Nanobody design against Streptomyces futalosine hydrolase

Target, Streptomyces futalosine hydrolase (possibly a single domain): MISAGIGGGFSGVVDVGGVVVADEIVAADLGAETADGFASVTDLGFGTVRHLPPPELVRAVADATGAVRGSVLTVSTVTGSAARASVLRKAHPRAAAEAMEGFGVAEAAVRLGVPVIEVRGVSNLVGPRERETWRIGDALGVLGDALGAMAPVIDRWRASL

Starting nanobody and first template, numbered sequentially along the chain: QVQLVESGGGLVQAGDSLRLSCAASGRTDSIRLAGWFRQALGKEREFVAVISLGSGLSYYTDSVKGRFTISRDNAKNTVYLQMNSLKPEDTAVYYCARLNSVNGSGVFLPERWDYWGQGTQVTVSS

Folding the sequences together gives this model.
């Protein structure tokens, strides 16, 4: 199962026009605020907030596409400030990109008993929402190239199972 | 040099579906992106959806995700907008657009787009 789309990149990890492949898919907004700060649903003992795509597949996709490997954070509200971006980076030191769908797709893949991979074309850096500067066209282009390059990799990996 | 002809607008009730079409003619070989915008009475023209004509990958404004689908038929030089689960707030004139450059910023900004259709009215009654 492939989760693919546009995302925000974390500054210093990936540039606008880059591609990210998730080695970890994280639900960044699932949990509770406590006296000691944010606690995830996993911290509270109610479930999982992360999924790990197959490591060999992630490596092969990254090699074929030139994608940056890292955590892709799933959020329910798009990050719109430098302060919130800093909080996310501190909580997730390996964060490379932010999107809204990856954890939901990973949950569906687990229920179906199939592997998942997430790939994002980066249209903007995570931070203030200056939507007029977002490079959606560039991100769609690089994502299209990445999906083309990873198709034979996925086919070979599937055949090797 | 490029002409865009929209069709498929009309008056429908909330919950109904409509499919808009946008046929392009003329010198289309340099066009990379196709999009849909809409303009409600008294409001600025706003971005709805974009599709890469090469890859078929698309992007949507938040208010239409899961309800609208942009698609293309490159053989017919035609782009579609399938609009499901229509709401009164979807009422607008819908414009199709084409953009030559893939690498430009600001696809949300109407002034960045090279070619425009004449618009087709979509009215969703409650």
């Amino acid at each position: 199962m492939i989760s693919a789309g546009i995302g925000g990149g974390f500054s210093g990890v990936v540039d606008v026009g880059g591609v990210v492949v998730a080695d970890e898919i994280v639900a960044a907004d699932l949990g509770a605020e406590t006296a000691d700060g944010f606690a995830s649903v996993t911290d509270l003992g109610f479930g999982t907030v992360r999924h790990l795509p197959p490591p060999e597949l992630v490596r092969a996709v990254a090699d074929a596409t030139g994608a940056v490997r890292g955590s892709v954070l799933t959020v329910s509200t798009v990050t719109g400030s430098a302060a919130r971006a800093s909080v996310l980076r501190k909580a997730h030191p390996r964060a490379a990109a932010e999107a809204m769908e990856g954890f939901g797709v990973a949950e569906a893949a687990v229920r179906l008993g199939v592997p998942v991979i997430e790939v994002r074309g980066v249209s903007n850096l995570v931070g203030p929402r200056e939507r007029e500067t977002w490079r959606i066209g560039d991100a769609l282009g690089v994502l299209g190239d990445a999906l083309g390059a990873m198709a034979p990799v996925i086919d070979r990996w599937r055949a090797s199972l | 040099q490029v002409q865009l002809v929209e069709s498929g607008g009309g008056l429908v009730q909330a919950g109904d579906s409509l499919r808009l079409s946008c046929a392009a003619s003329g010198r289309t070989d340099s066009i990379r992106l196709a999009g849909w915008f809409r303009q409600a009475l008294g409001k600025e023209r706003e971005f709805v959806a974009v599709i890469s004509l090469g890859s078929g990958l698309s992007y949507y404004t938040d208010s239409v995700k899961g309800r609208f689908t942009i698609s293309r038929d490159n053989a017919k030089n035609t782009v579609y907008l399938q609009m499901n689960s229509l709401k009164p707030e979807d009422t607008a004139v819908y414009y199709c657009a084409r953009l030559n450059s893939v690498n430009g910023s600001g696809v949300f900004l109407p002034e960045r787009w090279d070619y425009w259709g004449q618009g087709t009215q979509v009215t969703v009654s409650s």

All structures and binding effects described here were predicted by computation, and none was measured in a laboratory.

1. F108N, in the binder's CDR3, was a large predicted loss. F108 had rested against target R131, W134 and I136, and with asparagine the nanobody could not be placed reliably. A small polar amide probably cannot replace the ring on this largely nonpolar patch.

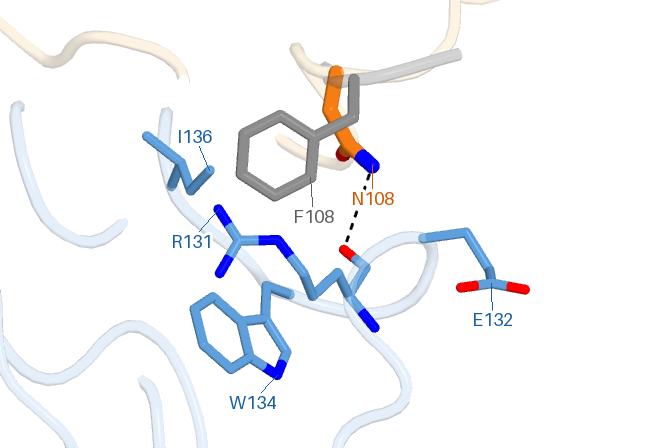
F108N near target R131, E132, W134 and I136, with the old side chain in gray, the new one in orange and target residues in blue. Here and below, any dashes link polar atoms that lie close in one sampled model; only those that persist from model to model count as bonds in the text.

2. Y59F, in CDR2, underperformed in silico. The tyrosine had lain against target I6 and I136, and the mutant's position was uncertain. Since phenylalanine keeps the ring, the hydroxyl may matter, although the contacts do not show why.

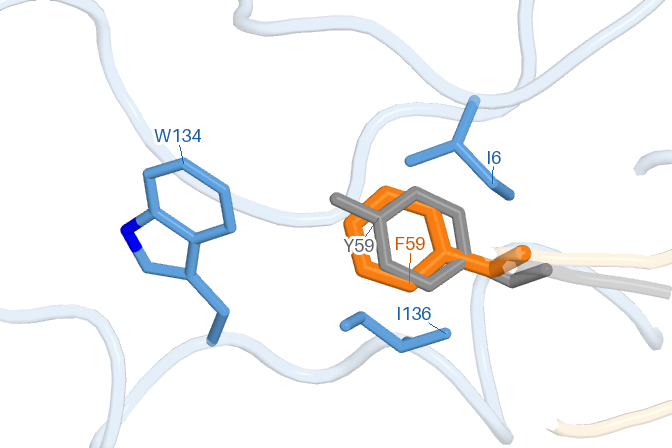
Y59F beside target I6, W134 and I136.

3. L57F+V107I made the nanobody much less likely to bind, by the model. Binder L57 in CDR2 had met target helix residues L143 and L147, while V107 in CDR3 had met target I136. No dependable complex emerged. Both mutations add bulk and may have crowded the interface, but their effects cannot be separated.

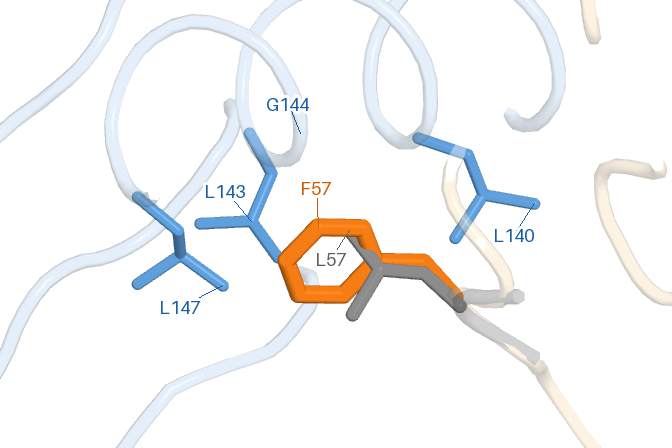
L57F overlaid on the template's pose, with target L140, L143, G144 and L147.

4. V50I, in CDR2, was predicted to be very harmful. The valine had only grazed target I136 and L140, yet an extra methylene left the binding mode unresolved. Light contact does not necessarily mean there is room to grow.

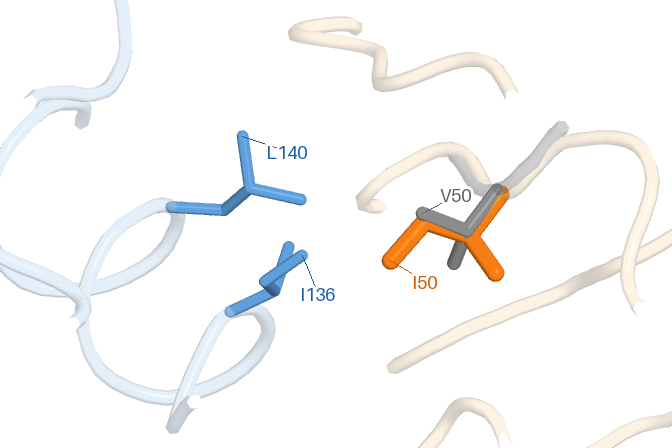
V50I with target I136 and L140.

5. With S58W, also in CDR2, the modelled interface deteriorated. The serine had made marginal contact with target L140, and the mutant had no clear placement. A bulky indole may be hard to accommodate between binder L57 and Y59.

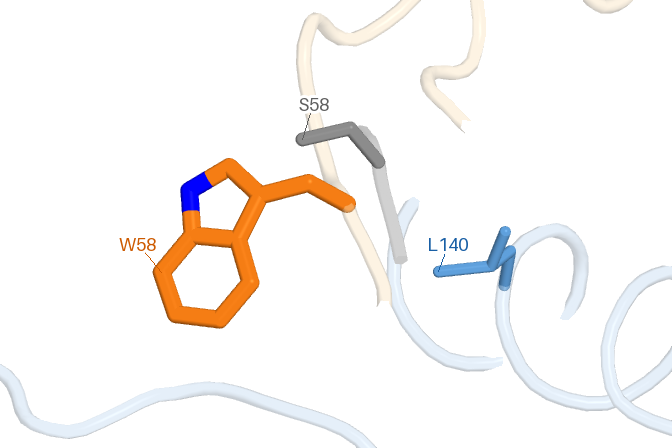
S58W next to target L140.

6. Y59A+S105L underperformed badly in silico. Alanine removed the ring that had covered target I6 and I136, while leucine replaced a CDR3 serine that had skimmed target E132 through R135. The model could not settle on a complex, and either mutation could have been responsible.

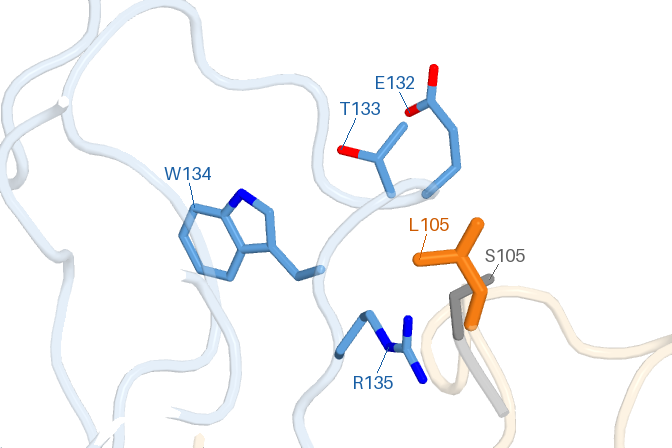
S105L alongside target E132, T133, W134 and R135.

7. S55H, in CDR2, was a predicted gain, and this design became the template. The serine had only brushed target L140 and G144. Histidine lay against target G141, G144 and D145 and hydrogen-bonded to D145. Glycines leave a helix face open, which probably let the ring approach and reach the carboxylate. The gain came despite the loss of a backbone hydrogen bond between binder V102 and target D138.

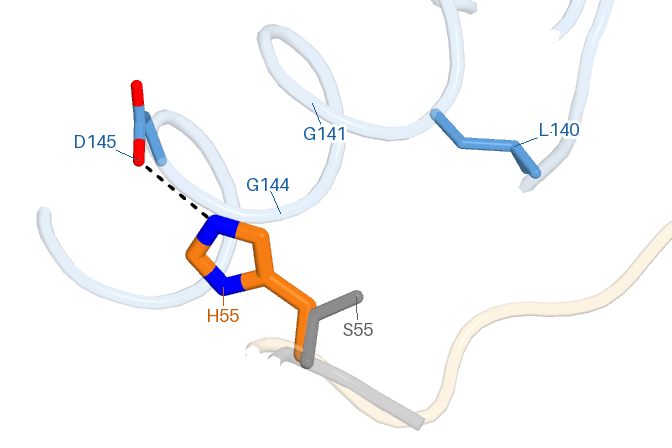
S55H with target L140, G141, G144 and D145.

8. H55S+G104Y produced a large predicted loss. It removed the histidine bonded to target D145 and put a ring on a CDR3 glycine that had lightly touched target R135 through D138. With no trustworthy structure for the mutant, this design alone could not apportion the damage.

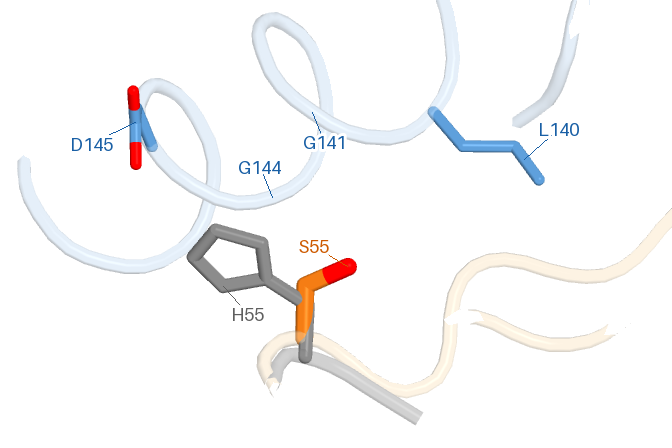
H55S overlaid on the template's pose, with target L140, G141, G144 and D145.

9. G106L+L109I, both in CDR3, outperformed the template in silico and was carried forward with H55. In the template, G106 had made only glancing contact with target E132 and W134, and L109 with E132. Now L106 settled against target T133 and R135, and I109 sat closely against E132. Such polar residues still offer carbon surfaces that an aliphatic side chain can cover. Binder S105 also gained a backbone-to-backbone hydrogen bond with target G137, suggesting that the loop had shifted.

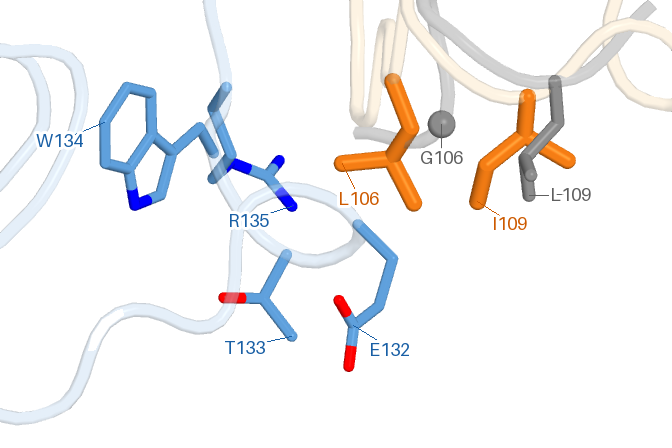
G106L+L109I with target E132, T133, W134 and R135.

10. F108I was predicted to be harmful. In this template the phenylalanine had contacted target R131 and W134; isoleucine kept R131 but exchanged W134 for I136. Together with F108N, this suggests that the site prefers an aromatic ring beside the tryptophan, and that hydrophobicity alone is not enough.

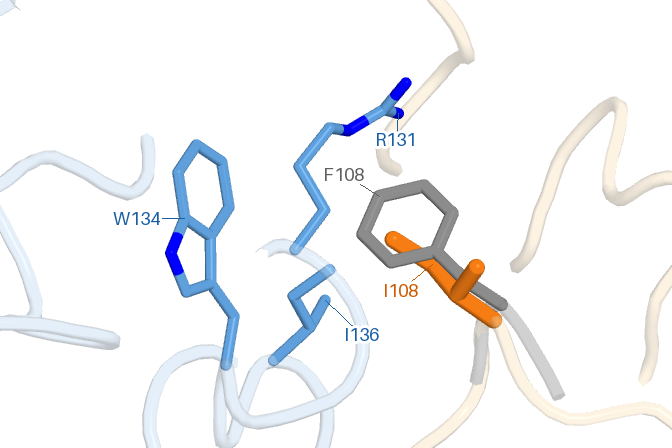
F108I among target R131, W134 and I136.

11. The modelled interface deteriorated sharply with L106G. Glycine formed a backbone hydrogen bond with target W134, but the leucine's contacts with target T133 and R135 disappeared, as did the bond from binder S105 to target G137. Because I109 stayed, this reversion isolated the value of L106, which may both cover the target and steady the loop.

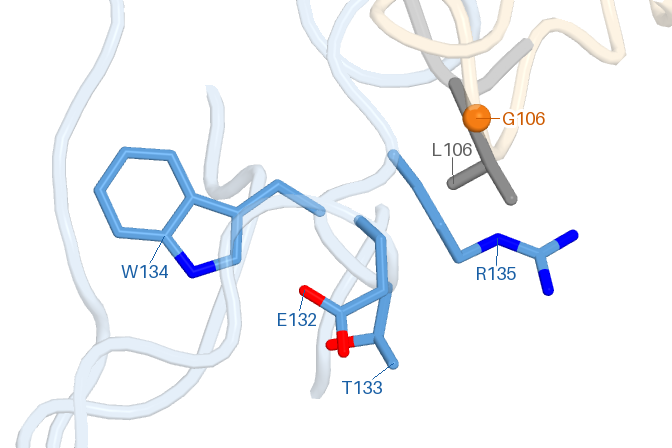
L106G near target E132, T133, W134 and R135.

12. S105Y left the design far less likely to bind, by the model. The serine had hydrogen-bonded to the target backbone at G137 and D138, whereas tyrosine leaned on target R135. Binder G104 took over the G137 bond, but L106 lost its packing against target R135, and I109 against E132. The ring seems to have displaced its neighbours.

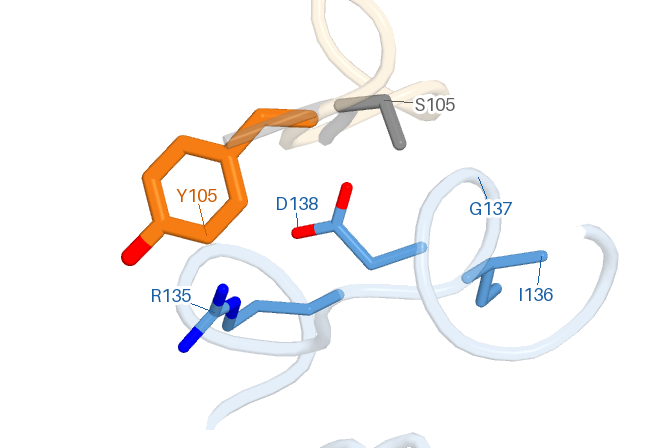
S105Y with target R135, I136, G137 and D138.

13. V50Y was a heavy predicted loss. Tyrosine replaced a valine at the fringe of target I136 and L140, and no reliable arrangement was found. As with V50I, the likeliest reading is that this position has little space for a larger side chain.

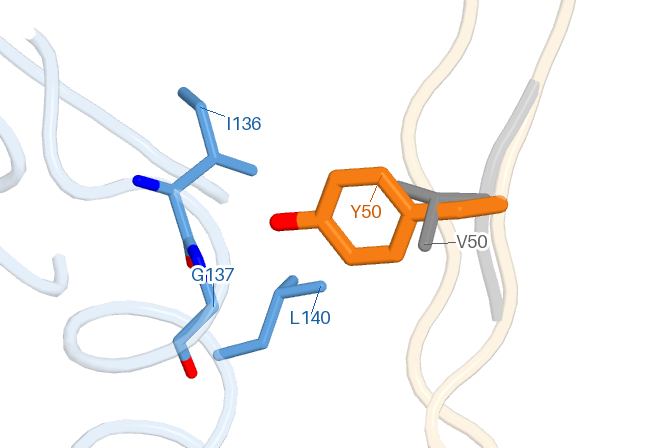
V50Y overlaid on the template's pose, with target I136, G137 and L140.

14. H55S on its own underperformed in silico. The histidine's packing against target G144 and D145 and its hydrogen bond to D145 gave way to faint contact with G144. Serine is presumably too short to reach the carboxylate, consistent with design 7.

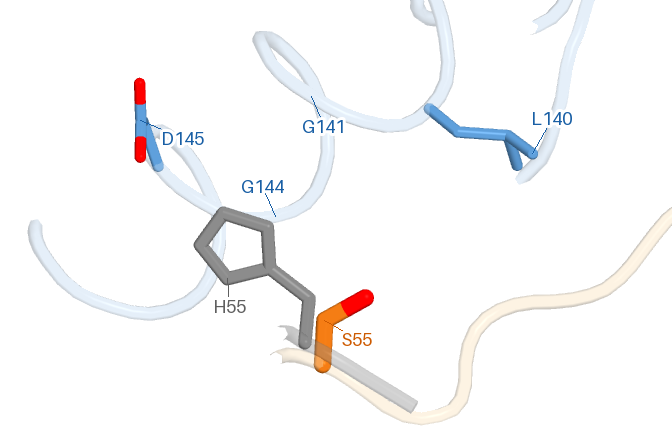
H55S beside target L140, G141, G144 and D145.

15. H55S+S105D was predicted to be very harmful. Position 55 again lost target D145, and D105 stayed loosely near target W134 through D138 without the serine's hydrogen bonds. Binder I109 also lost its packing against target E132. The drop exceeded that of H55S alone, implicating the aspartate, whose charge may be unwelcome near target D138.

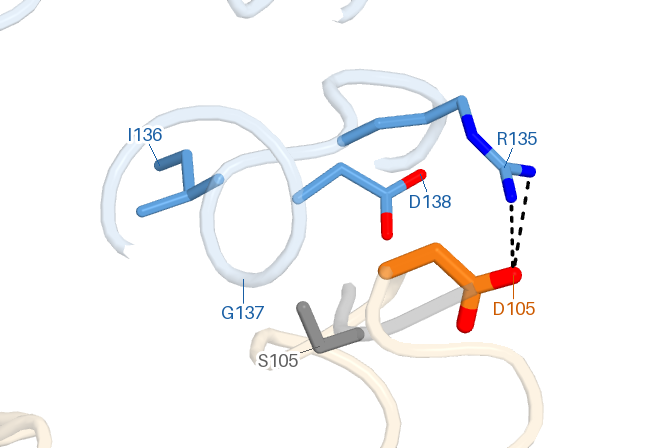
S105D with target R135, I136, G137 and D138.

16. L106D underperformed by a wide margin in silico. Aspartate gave up target T133 and R135 and lay against E132, which binder I109 no longer covered. Losing the nonpolar side chain probably hurt, as with L106G, and placing like charges together may have added to the cost.

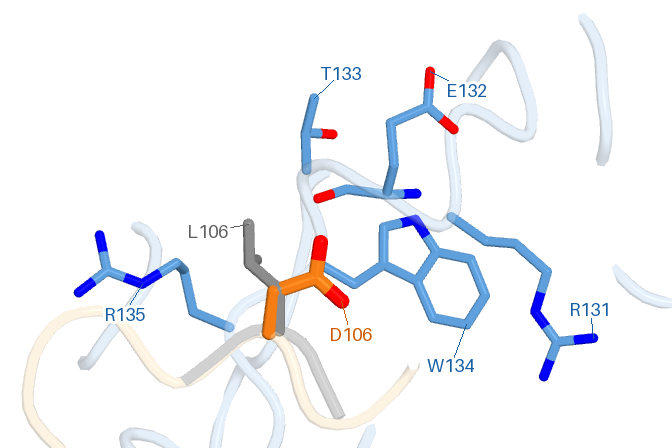
L106D with target R131, E132, T133, W134 and R135.

17. L57H made binding much less likely, by the model. The leucine had nestled against target L143 and L147, and the mutant could not be positioned with confidence. A polar ring probably suits this aliphatic patch poorly. The earlier design containing L57F hints that shape matters too, although it carried a second mutation.

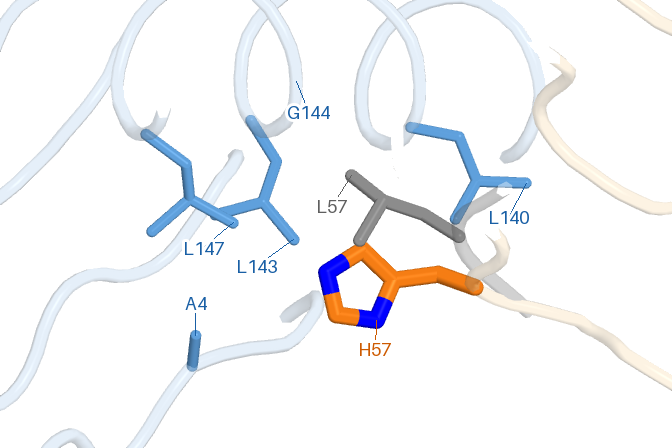
L57H near target A4, L140, L143, G144 and L147.

The best design overall was design 9, carrying S55H+G106L+L109I. It far outperformed the starting nanobody in silico, although its interface was predicted with only moderate confidence.

Final sequence: QVQLVESGGGLVQAGDSLRLSCAASGRTDSIRLAGWFRQALGKEREFVAVISLGHGLSYYTDSVKGRFTISRDNAKNTVYLQMNSLKPEDTAVYYCARLNSVNGSLVFIPERWDYWGQGTQVTVSS

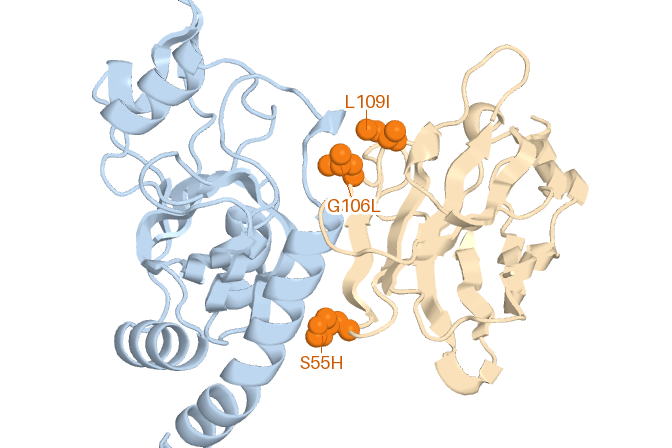
The whole final complex, with the target in pale blue, the binder in pale orange and side chains that differ from the start as orange spheres.

The predictions favor a binder that engages the target helix around G144 with CDR2 and the target stretch from R131 to D138 with CDR3. In CDR2, they favor histidine at 55 to reach target D145, leucine at 57 against target L143 and L147, and tyrosine at 59 against target I6 and I136. In CDR3, they favor a small serine at 105 to bond with the target backbone, a nonpolar leucine at 106 across target T133 and R135, and an aromatic ring at 108 against target R131 and W134. Binder V107 on target I136, binder I109 on target E132, and a salt bridge from framework K65 to target E101 complete the modelled interface, though none was tested alone. The predictions argue against extra bulk at binder positions 50 and 58, a ring or negative charge at 105, glycine at 106, and polar replacements at 57, 106 or 108.